Target, Fe-S oxidoreductase from Bacteria (possibly one domain of it): MIKQFVPQEFCLSCQGCCRFTQVNSVWSPCLLDQEIQDLLDRKIGQVYISADRRLLPIANPDKNGFICPCLELESNKCKIYSLRPFECQLYPFLINLRDKKVLLTVDLNCPYIRENINNSKFKEYSEYLAEFLNSPAQLKILKENPQILQAYEDVKEVLELNIDNEIK
Starting design, a 74-residue minibinder: SEELRRIVAAVARERLGIDLSEEELERIVRRVEEILEVLGSRETYRRNAEIAAASLIRRNGLAGRAAAYLYRPQ

Folding the sequences together gives this model.
Amino acid sequence: MIKQFVPQEFCLSCQGCCRFTQVNSVWSPCLLDQEIQDLLDRKIGQVYISADRRLLPIANPDKNGFICPCLELESNKCKIYSLRPFECQLYPFLINLRDKKVLLTVDLNCPYIRENINNSKFKEYSEYLAEFLNSPAQLKILKENPQILQAYEDVKEVLELNIDNEIK
Amino acid sequence: SEELRRIVAAVARERLGIDLSEEELERIVRRVEEILEVLGSRETYRRNAEIAAASLIRRNGLAGRAAAYLYRPQ
């Protein structure tokens, strides 16, 4: 499980995540094979998992736009917090593929990142996260889940992941 | 490659119900090739190609024509 950089209380007061402008948003979380199975076992159901292995956004009942089906609007909490997808745990950090490089990036649209990107805690956490993601177990997950390699914009490049093309 | 083009077109048609234009197909194939090259796994080549194709089709705004097409666990 990834240690979180952004404090939970900050995220609970922030309404930036788990909301989307369109049903096909690239910001809806991609799911790993085990995460899909876990959600199906909990009857989150196929209705909420798209063919491209994302949690499928649903119409926002309170206003225009879409929301994650696991979002509890009144509390701004995730209904499946203990089973949060890898991408949700990783956010505001992201994985980009650019120029044949796999990059750890960070979303500049996250208010907490904008306030903290230049401090030592961010640097220390970035080093922790790079070490975690470069472990053989995590690199194997990445290699088996190509949907995680995205082309996000409005990001800052943090570092390159040492993905190995050699097969174990 | 010809095999990869067939895989991408089949994912679009059979899983998403979309007919890609030649330009769309070529663009997606190039990106899929880049992803597969970086990942390097021959054991899961076809699986990885299919997953990457579905994701790229959605990301390029094409999935709106196939909205709510559901994951099949088989």

Everything described here, structures and effects alike, was computed from predicted models of the interface, not measured in a lab.

## Mutant 1: A52Y + Y71E

This mutant changed A52, on the binder's third helix, to tyrosine and Y71, in its C-terminal loop, to glutamate. Together the edits were expected to hurt, so the starting design remained the best design so far. In that design, A52 made only slight contact with the target's P146. Y71 did more: it packed against the target's I36, I49 and R53, and its backbone hydrogen-bonded with the backbone of I49. The mutant had no trustworthy predicted pose, so its new contacts can't be read. One likely problem is that glutamate has no aromatic ring to replace the packing of Y71.

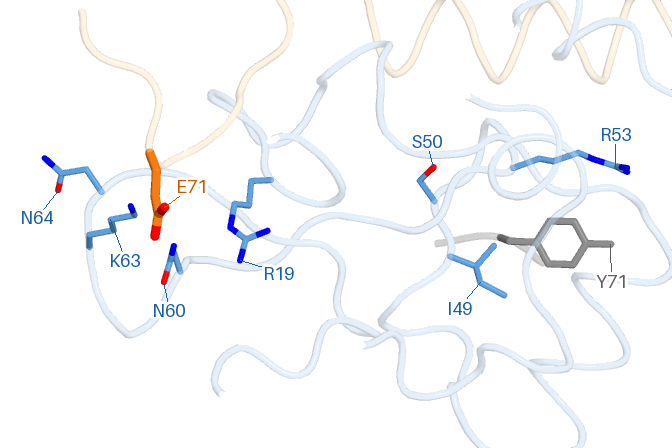
Close-up of Y71E laid onto the earlier design's pose, with the old side chain in gray, the new one in orange and target residues, including I49 and R53, in blue. Only one of the repeated predictions is pictured each time, with dashes for its possible hydrogen bonds; some don't hold up in repeat predictions, and the text doesn't count them.

## Mutant 2: E43I + A54S

Here E43, in the loop before helix 3, became isoleucine, and A54, on helix 3, became serine. The pair was expected to hurt, and the starting design was kept. E43 had only grazed the target's I167, while A54 packed against the target's D52. The model did not settle on a reliable pose for the mutant. Swapping an acid for a greasy side chain is a big change and alanine to serine a small one, but the contacts don't show which edit did the harm.

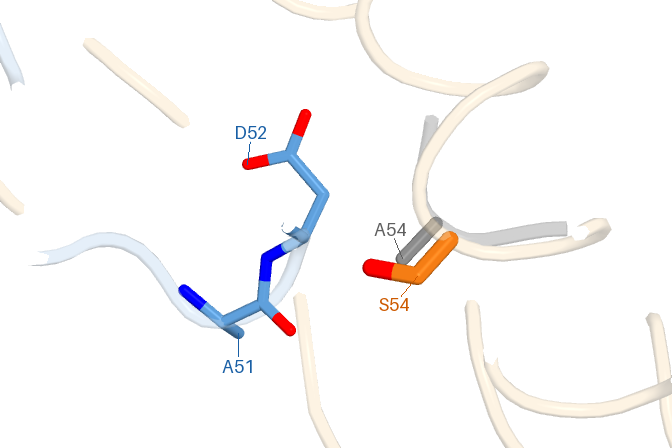
Close-up of A54S, with the target's A51 and D52.

## Mutant 3: R15K + I35Y

The next mutant paired R15K, on helix 1, with I35Y, on helix 2. It was expected to help, and it became the best design so far, with both edits carried forward. Position 15 only brushed the target's A51 before and after. Position 35 changed much more: I35 had packed on the target's L97 alone, whereas Y35 packed on L97, P146 and L149, and its side chain hydrogen-bonded to the backbone of L149. Some contacts disappeared elsewhere, including the hydrogen bond from R31 to the backbone of L97. A plausible reason for the gain is that tyrosine is both aromatic and polar, so it can pack and hydrogen-bond at once, though no variant separated the two edits.

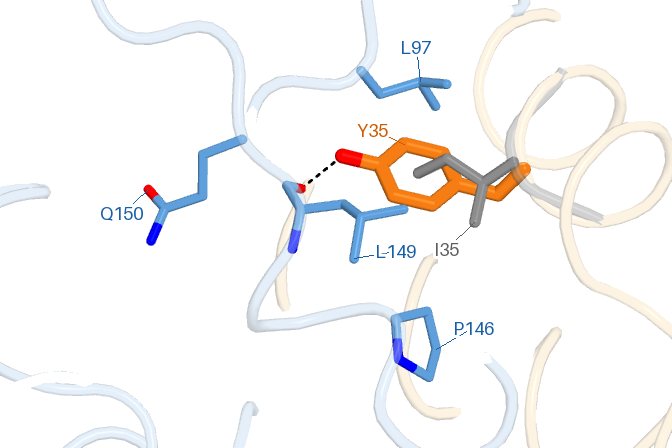
Close-up of I35Y, with the target's L97, P146, L149 and Q150.

## Mutant 4: I51Q + A66D

I51, on helix 3, became glutamine, and A66, in the C-terminal loop, became aspartate. The combination was expected to hurt badly, so the best design so far did not change. I51 had packed on the target's R53, P146 and Q147, while A66 had no steady contact with the target. No dependable pose came out for the mutant. Glutamine is polar where isoleucine is greasy, which probably suits the packing beside P146 less well, but the aspartate may have contributed too.

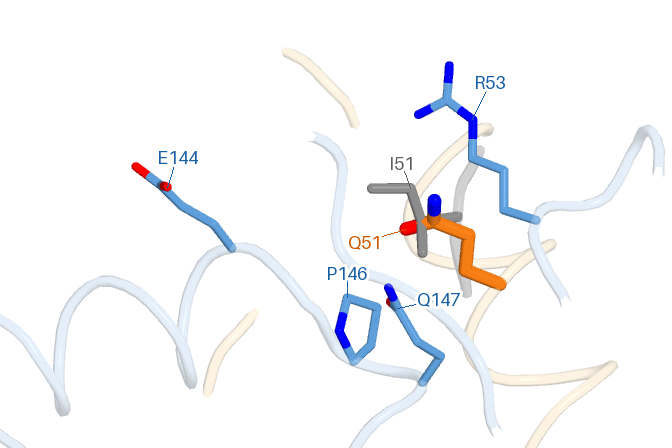
Close-up of I51Q, with the target's R53, E144, P146 and Q147.

## Mutant 5: E37A + I51Q

I51Q returned, this time with E37A on helix 2. The pair was expected to hurt a great deal, and neither edit was kept. E37 had packed on the target's K100 and formed a salt bridge with it. Alanine has no charge, so it cannot form that salt bridge, and this is a reasonable suspect alongside the loss of the greasy I51. The prediction gave no firm pose, so the two effects can't be told apart.

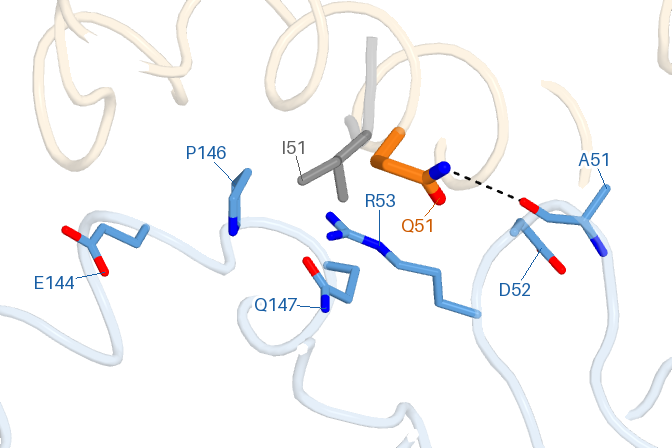
Close-up of I51Q, with the target's D52, R53, P146 and Q147 among the residues drawn.

## Mutant 6: E34A + N48Y

This mutant changed E34, on helix 2, to alanine and N48, on helix 3, to tyrosine. A large predicted loss followed, and the best design so far stood. The side chain of E34 had hydrogen-bonded to the backbone of the target's K100, and E34 also packed on L97 and K100. N48 had packed on the target's P146 and hydrogen-bonded through its side chain to the backbone of K143. The mutant's pose was too uncertain to show what replaced these contacts. Alanine cannot make a side-chain hydrogen bond, and tyrosine is much bulkier than asparagine, so either edit could have done damage.

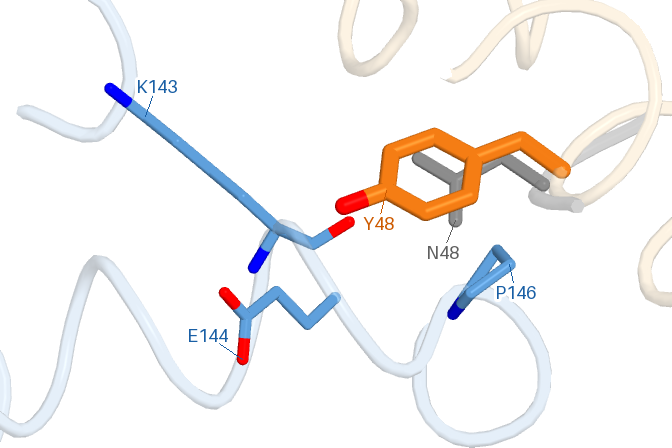
Close-up of N48Y, with the target's K143, E144 and P146.

## Mutant 7: N48Y + E50M

N48Y was tried again, now beside E50M, also on helix 3. The mutant was expected to hurt badly and was set aside. E50 had no steady contact with the target, so the known contacts at stake were those of N48: its hydrogen bond to the backbone of K143 and its packing on P146. That points toward the bulky tyrosine as the likelier problem, though without a confident pose it stays an inference.

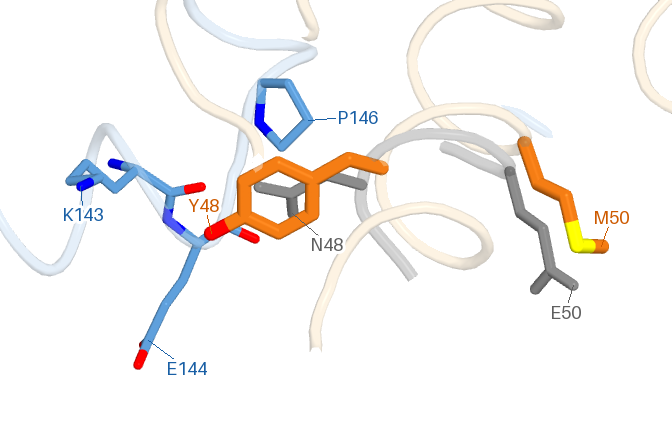
Close-up of N48Y and E50M, with the target's K143, E144 and P146.

## Mutant 8: V38R + R72L

V38, on helix 2, became arginine, and R72, near the C-terminus, became leucine. These edits were expected to hurt by a wide margin, leaving the best design so far in place. V38 had packed on the target's L97 and K100, while R72 had no steady contact. Arginine brings a positive charge toward the positively charged K100, which is a likely cause of trouble. The model offered no pose firm enough to check this.

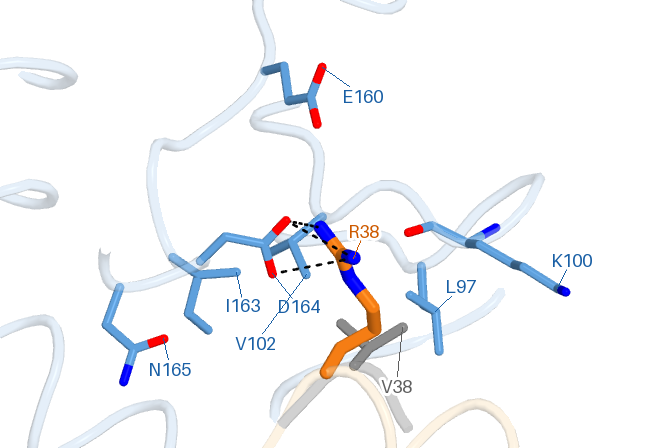
Close-up of V38R, with the target's L97, K100, V102 and I163 among the residues drawn.

## Mutant 9: Y35F + L70Y

Y35, gained in an earlier edit on helix 2, became phenylalanine, and L70, in the C-terminal loop, became tyrosine. The expected effect was strongly harmful, and Y35 and L70 both stayed. Y35 had packed on the target's L97, P146 and L149 and hydrogen-bonded to the backbone of L149. L70 had packed on the target's Y48. Phenylalanine keeps the ring but lacks the hydroxyl, so it cannot make that hydrogen bond. This fits a need for the polar group, but L70Y may share the blame, and the mutant's pose was unclear.

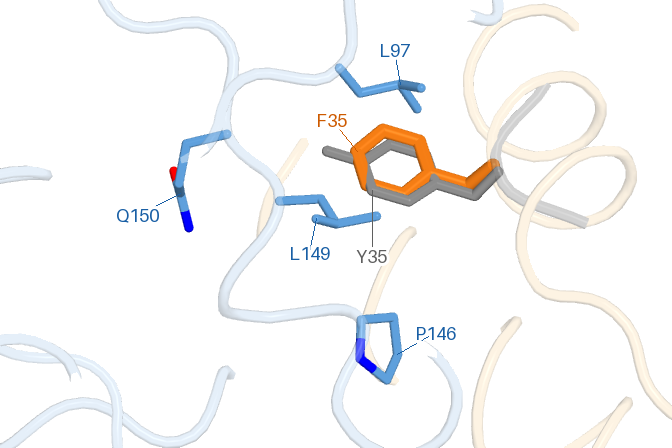
Close-up of Y35F, with the target's L97, P146, L149 and Q150.

## Mutant 10: E34R + R58N

E34, on helix 2, became arginine, and R58, on helix 3, became asparagine. The mutant was expected to hurt severely, so the best design so far was unchanged. E34 had hydrogen-bonded to the backbone of the target's K100 and packed on L97 and K100. R58 had packed on N24 and D52 and formed a salt bridge with D52, although it also sat near the like-charged R54. Both edits worked against charge: one put a positive group near K100, and the other removed the partner of D52. That is the likeliest reading, since no reliable pose was predicted.

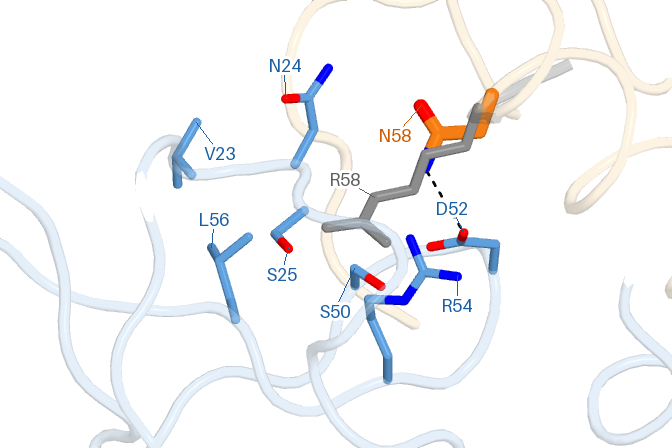
Close-up of R58N, with the target's N24, D52 and R54 among the residues drawn.

## Mutant 11: E37P + L39Y

Two helix 2 residues changed together, E37 to proline and L39 to tyrosine. The result was expected to hurt badly, and both originals were retained. E37 had held its salt bridge with the target's K100, and L39 had packed on K143 and P146. Proline tends to disrupt helices as well as lacking a charge, so it may have disturbed more than one contact. The model placed the mutant without confidence, which leaves the part played by L39Y open.

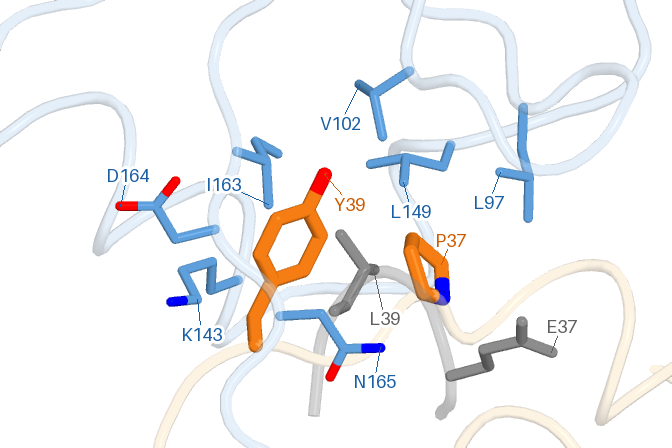
Close-up of L39Y and E37P laid onto the earlier design's pose, with the target's V102, K143, L149 and I163 among the residues drawn.

## Mutant 12: E37T + S55Y

E37, on helix 2, became threonine, and S55, on helix 3, became tyrosine. The pair was expected to hurt, and the best design so far held. This time the new contacts could be read. S55 had barely met the target's D52 and Q147, while Y55 packed on D52 and Q150 and hydrogen-bonded to the backbone of A151. T37, by contrast, had no steady contact, so the salt bridge with K100 was gone. Nearby, R59 exchanged its contacts with L149 and Q150 for contacts with A151. Losing the charge pair may have outweighed what Y55 gained.

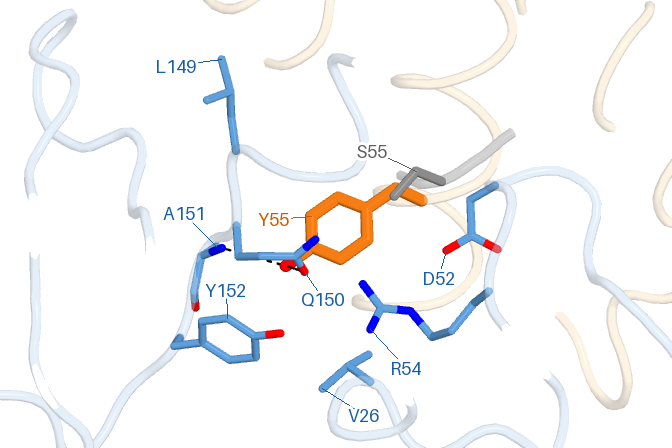
Close-up of S55Y, with the target's D52, Q150 and A151 among the residues drawn.

## Mutant 13: V38K + A54M

V38, on helix 2, became lysine, and A54, on helix 3, became methionine. This was expected to hurt greatly, and the mutant was dropped. V38 had packed on the target's L97 and K100, and A54 on D52. Lysine, like arginine, places a positive charge near K100, the probable weak point. Methionine is also much larger than alanine, and the uncertain pose doesn't say how much that mattered.

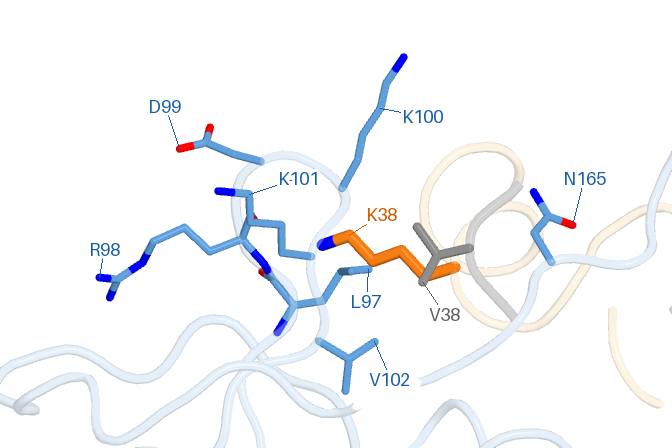
Close-up of V38K laid onto the earlier design's pose, with the target's L97, D99, K100 and V102 among the residues drawn.

## Mutant 14: R31E + L56K

R31, on helix 2, became glutamate, and L56, on helix 3, became lysine. The mutant was expected to hurt, so the best design so far carried on as it was. Neither position had a steady contact with the target before the edits or after them. The contacts therefore don't explain the result.

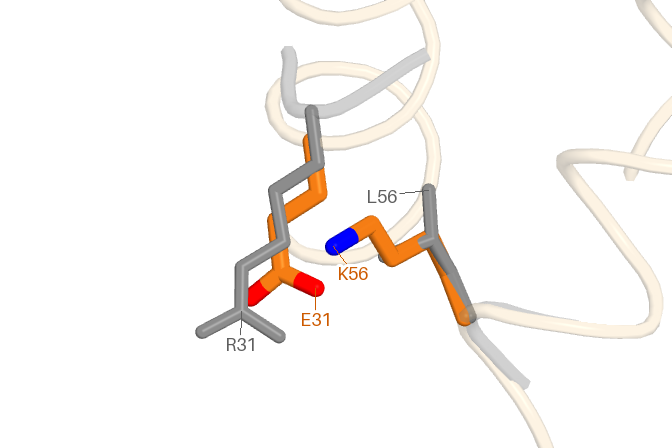
Close-up of R31E and L56K, with no target residue close enough to be drawn.

## Mutant 15: L39R + A54S

L39, on helix 2, became arginine, and A54, on helix 3, became serine. Together they were expected to do serious harm, and neither was adopted. L39 had packed on the target's K143 and P146, and A54 on D52. Arginine swaps a greasy side chain for a positive one beside the positive K143, which is a likely source of the loss. The mutant's pose was not reliable enough to confirm it.

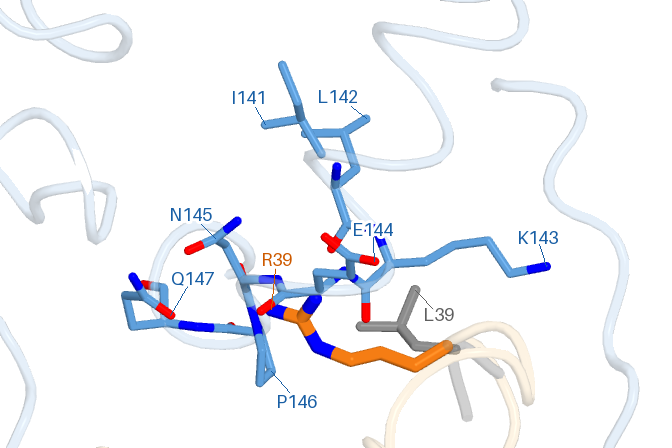
Close-up of L39R laid onto the earlier design's pose, with the target's L142, K143, P146 and Q147 among the residues drawn.

## Mutant 16: L56Y + A66D

L56, on helix 3, became tyrosine, and A66, in the C-terminal loop, became aspartate. The pair was expected to help a great deal, and it became the best design so far, with both edits carried forward. Neither original residue had a steady contact. Y56 packed on the target's P146 and Q150, and its side chain hydrogen-bonded to the backbone of P146 and L149. The side chain of D66 hydrogen-bonded to S25 and to the backbone of T21. The binder's predicted pose also changed, so the gain can't be assigned to one edit. Two idle positions taking up polar contacts is a reasonable part of the explanation.

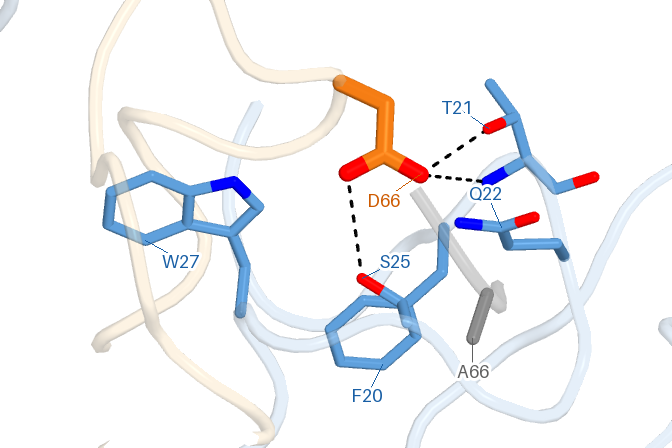
Close-up of A66D, with the old binder laid onto the new pose and the target's T21, S25 and W27 among the residues drawn.

## Mutant 17: Y35L + A67Q

Y35, on helix 2, became leucine, and A67, in the C-terminal loop, became glutamine. The mutant was expected to hurt badly, and the best design so far was kept. In the new pose, Y35 had hydrogen-bonded to the backbone of the target's L142 and K143. L35 still packed on L97, P146 and L149 but lost those bonds. Q67 packed on W27, which A67 had only grazed. The pose shifted as well: L39 lost its packing on L149 and I163, and N48 lost its hydrogen bond to K143. Leucine's lack of a polar group probably contributed, since the packing at position 35 survived.

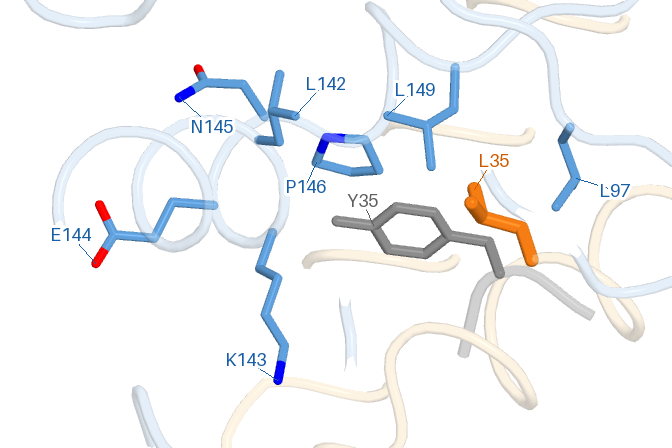
Close-up of Y35L, with the target's L97, L142, K143, P146 and L149 among the residues drawn.

## Mutant 18: L39A + A63S

L39, on helix 2, became alanine, and A63, in the C-terminal loop, became serine. A heavy loss was expected, and both edits were left out. L39 had packed on the target's V102, K143, L149 and I163, and A63 on E153. Alanine is far smaller than leucine and can't fill the same space, which likely cost greasy packing. With no confident pose for the mutant, a contribution from A63S can't be excluded.

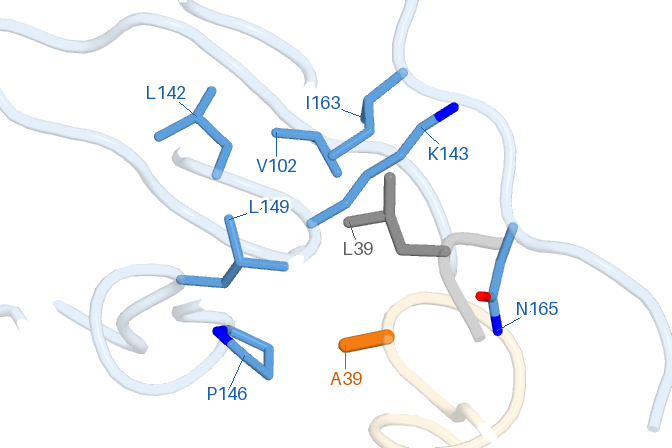
Close-up of L39A, with the target's V102, K143, L149 and I163 among the residues drawn.

## The best design

The overall best was the design from mutant 16, which carries R15K, I35Y, L56Y and A66D. It was expected to bind far better than the starting design, and its predicted interface was confident.

Final design: SEELRRIVAAVAREKLGIDLSEEELERIVRRVEEYLEVLGSRETYRRNAEIAAASYIRRNGLAGRDAAYLYRPQ

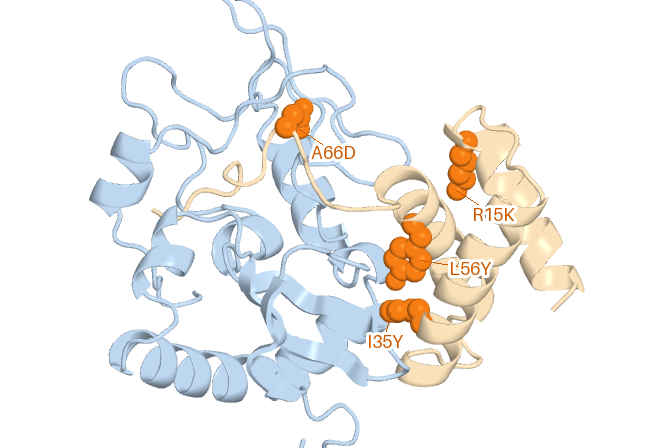
The whole final complex, with the target in pale blue, the binder in pale orange and the side chains that differ from the start as orange spheres.

## What this target wants from a binder

The predictions favor a binder whose helices 2 and 3 carry most of the interface, with the C-terminal loop adding to it. Nearly every edit came with a partner, so these lessons are leanings rather than proofs.

On helix 2, keep acids at 34 and 37, facing the target's K100. Every replacement tried there was in a losing mutant. Keep 38 greasy, because both positively charged versions did badly near K100. Position 39 favors leucine: alanine, arginine and tyrosine all appeared in losing pairs. Position 35 favors tyrosine, which packs on L97, P146 and L149 while hydrogen-bonding to the target's backbone. Phenylalanine and leucine, which lack the hydroxyl, both came with large predicted losses.

On helix 3, the small, polar N48 and the greasy I51 look worth keeping, since tyrosine at 48 and glutamine at 51 each failed twice. A54, beside the target's D52, is best left small and unchanged. R58 also seems worth keeping, though only one replacement was tried. Position 56 suits a tyrosine that reaches the backbone of P146 and L149, while lysine there was in a losing pair.

In the loop, aspartate at 66 can hydrogen-bond to S25 and the backbone of T21. It appeared in one losing pair and one winning pair, so its value may depend on its partner and on the pose.

Above all, avoid positive charge near K100, polar swaps at the greasy contacts, and bulk where a small side chain already fits.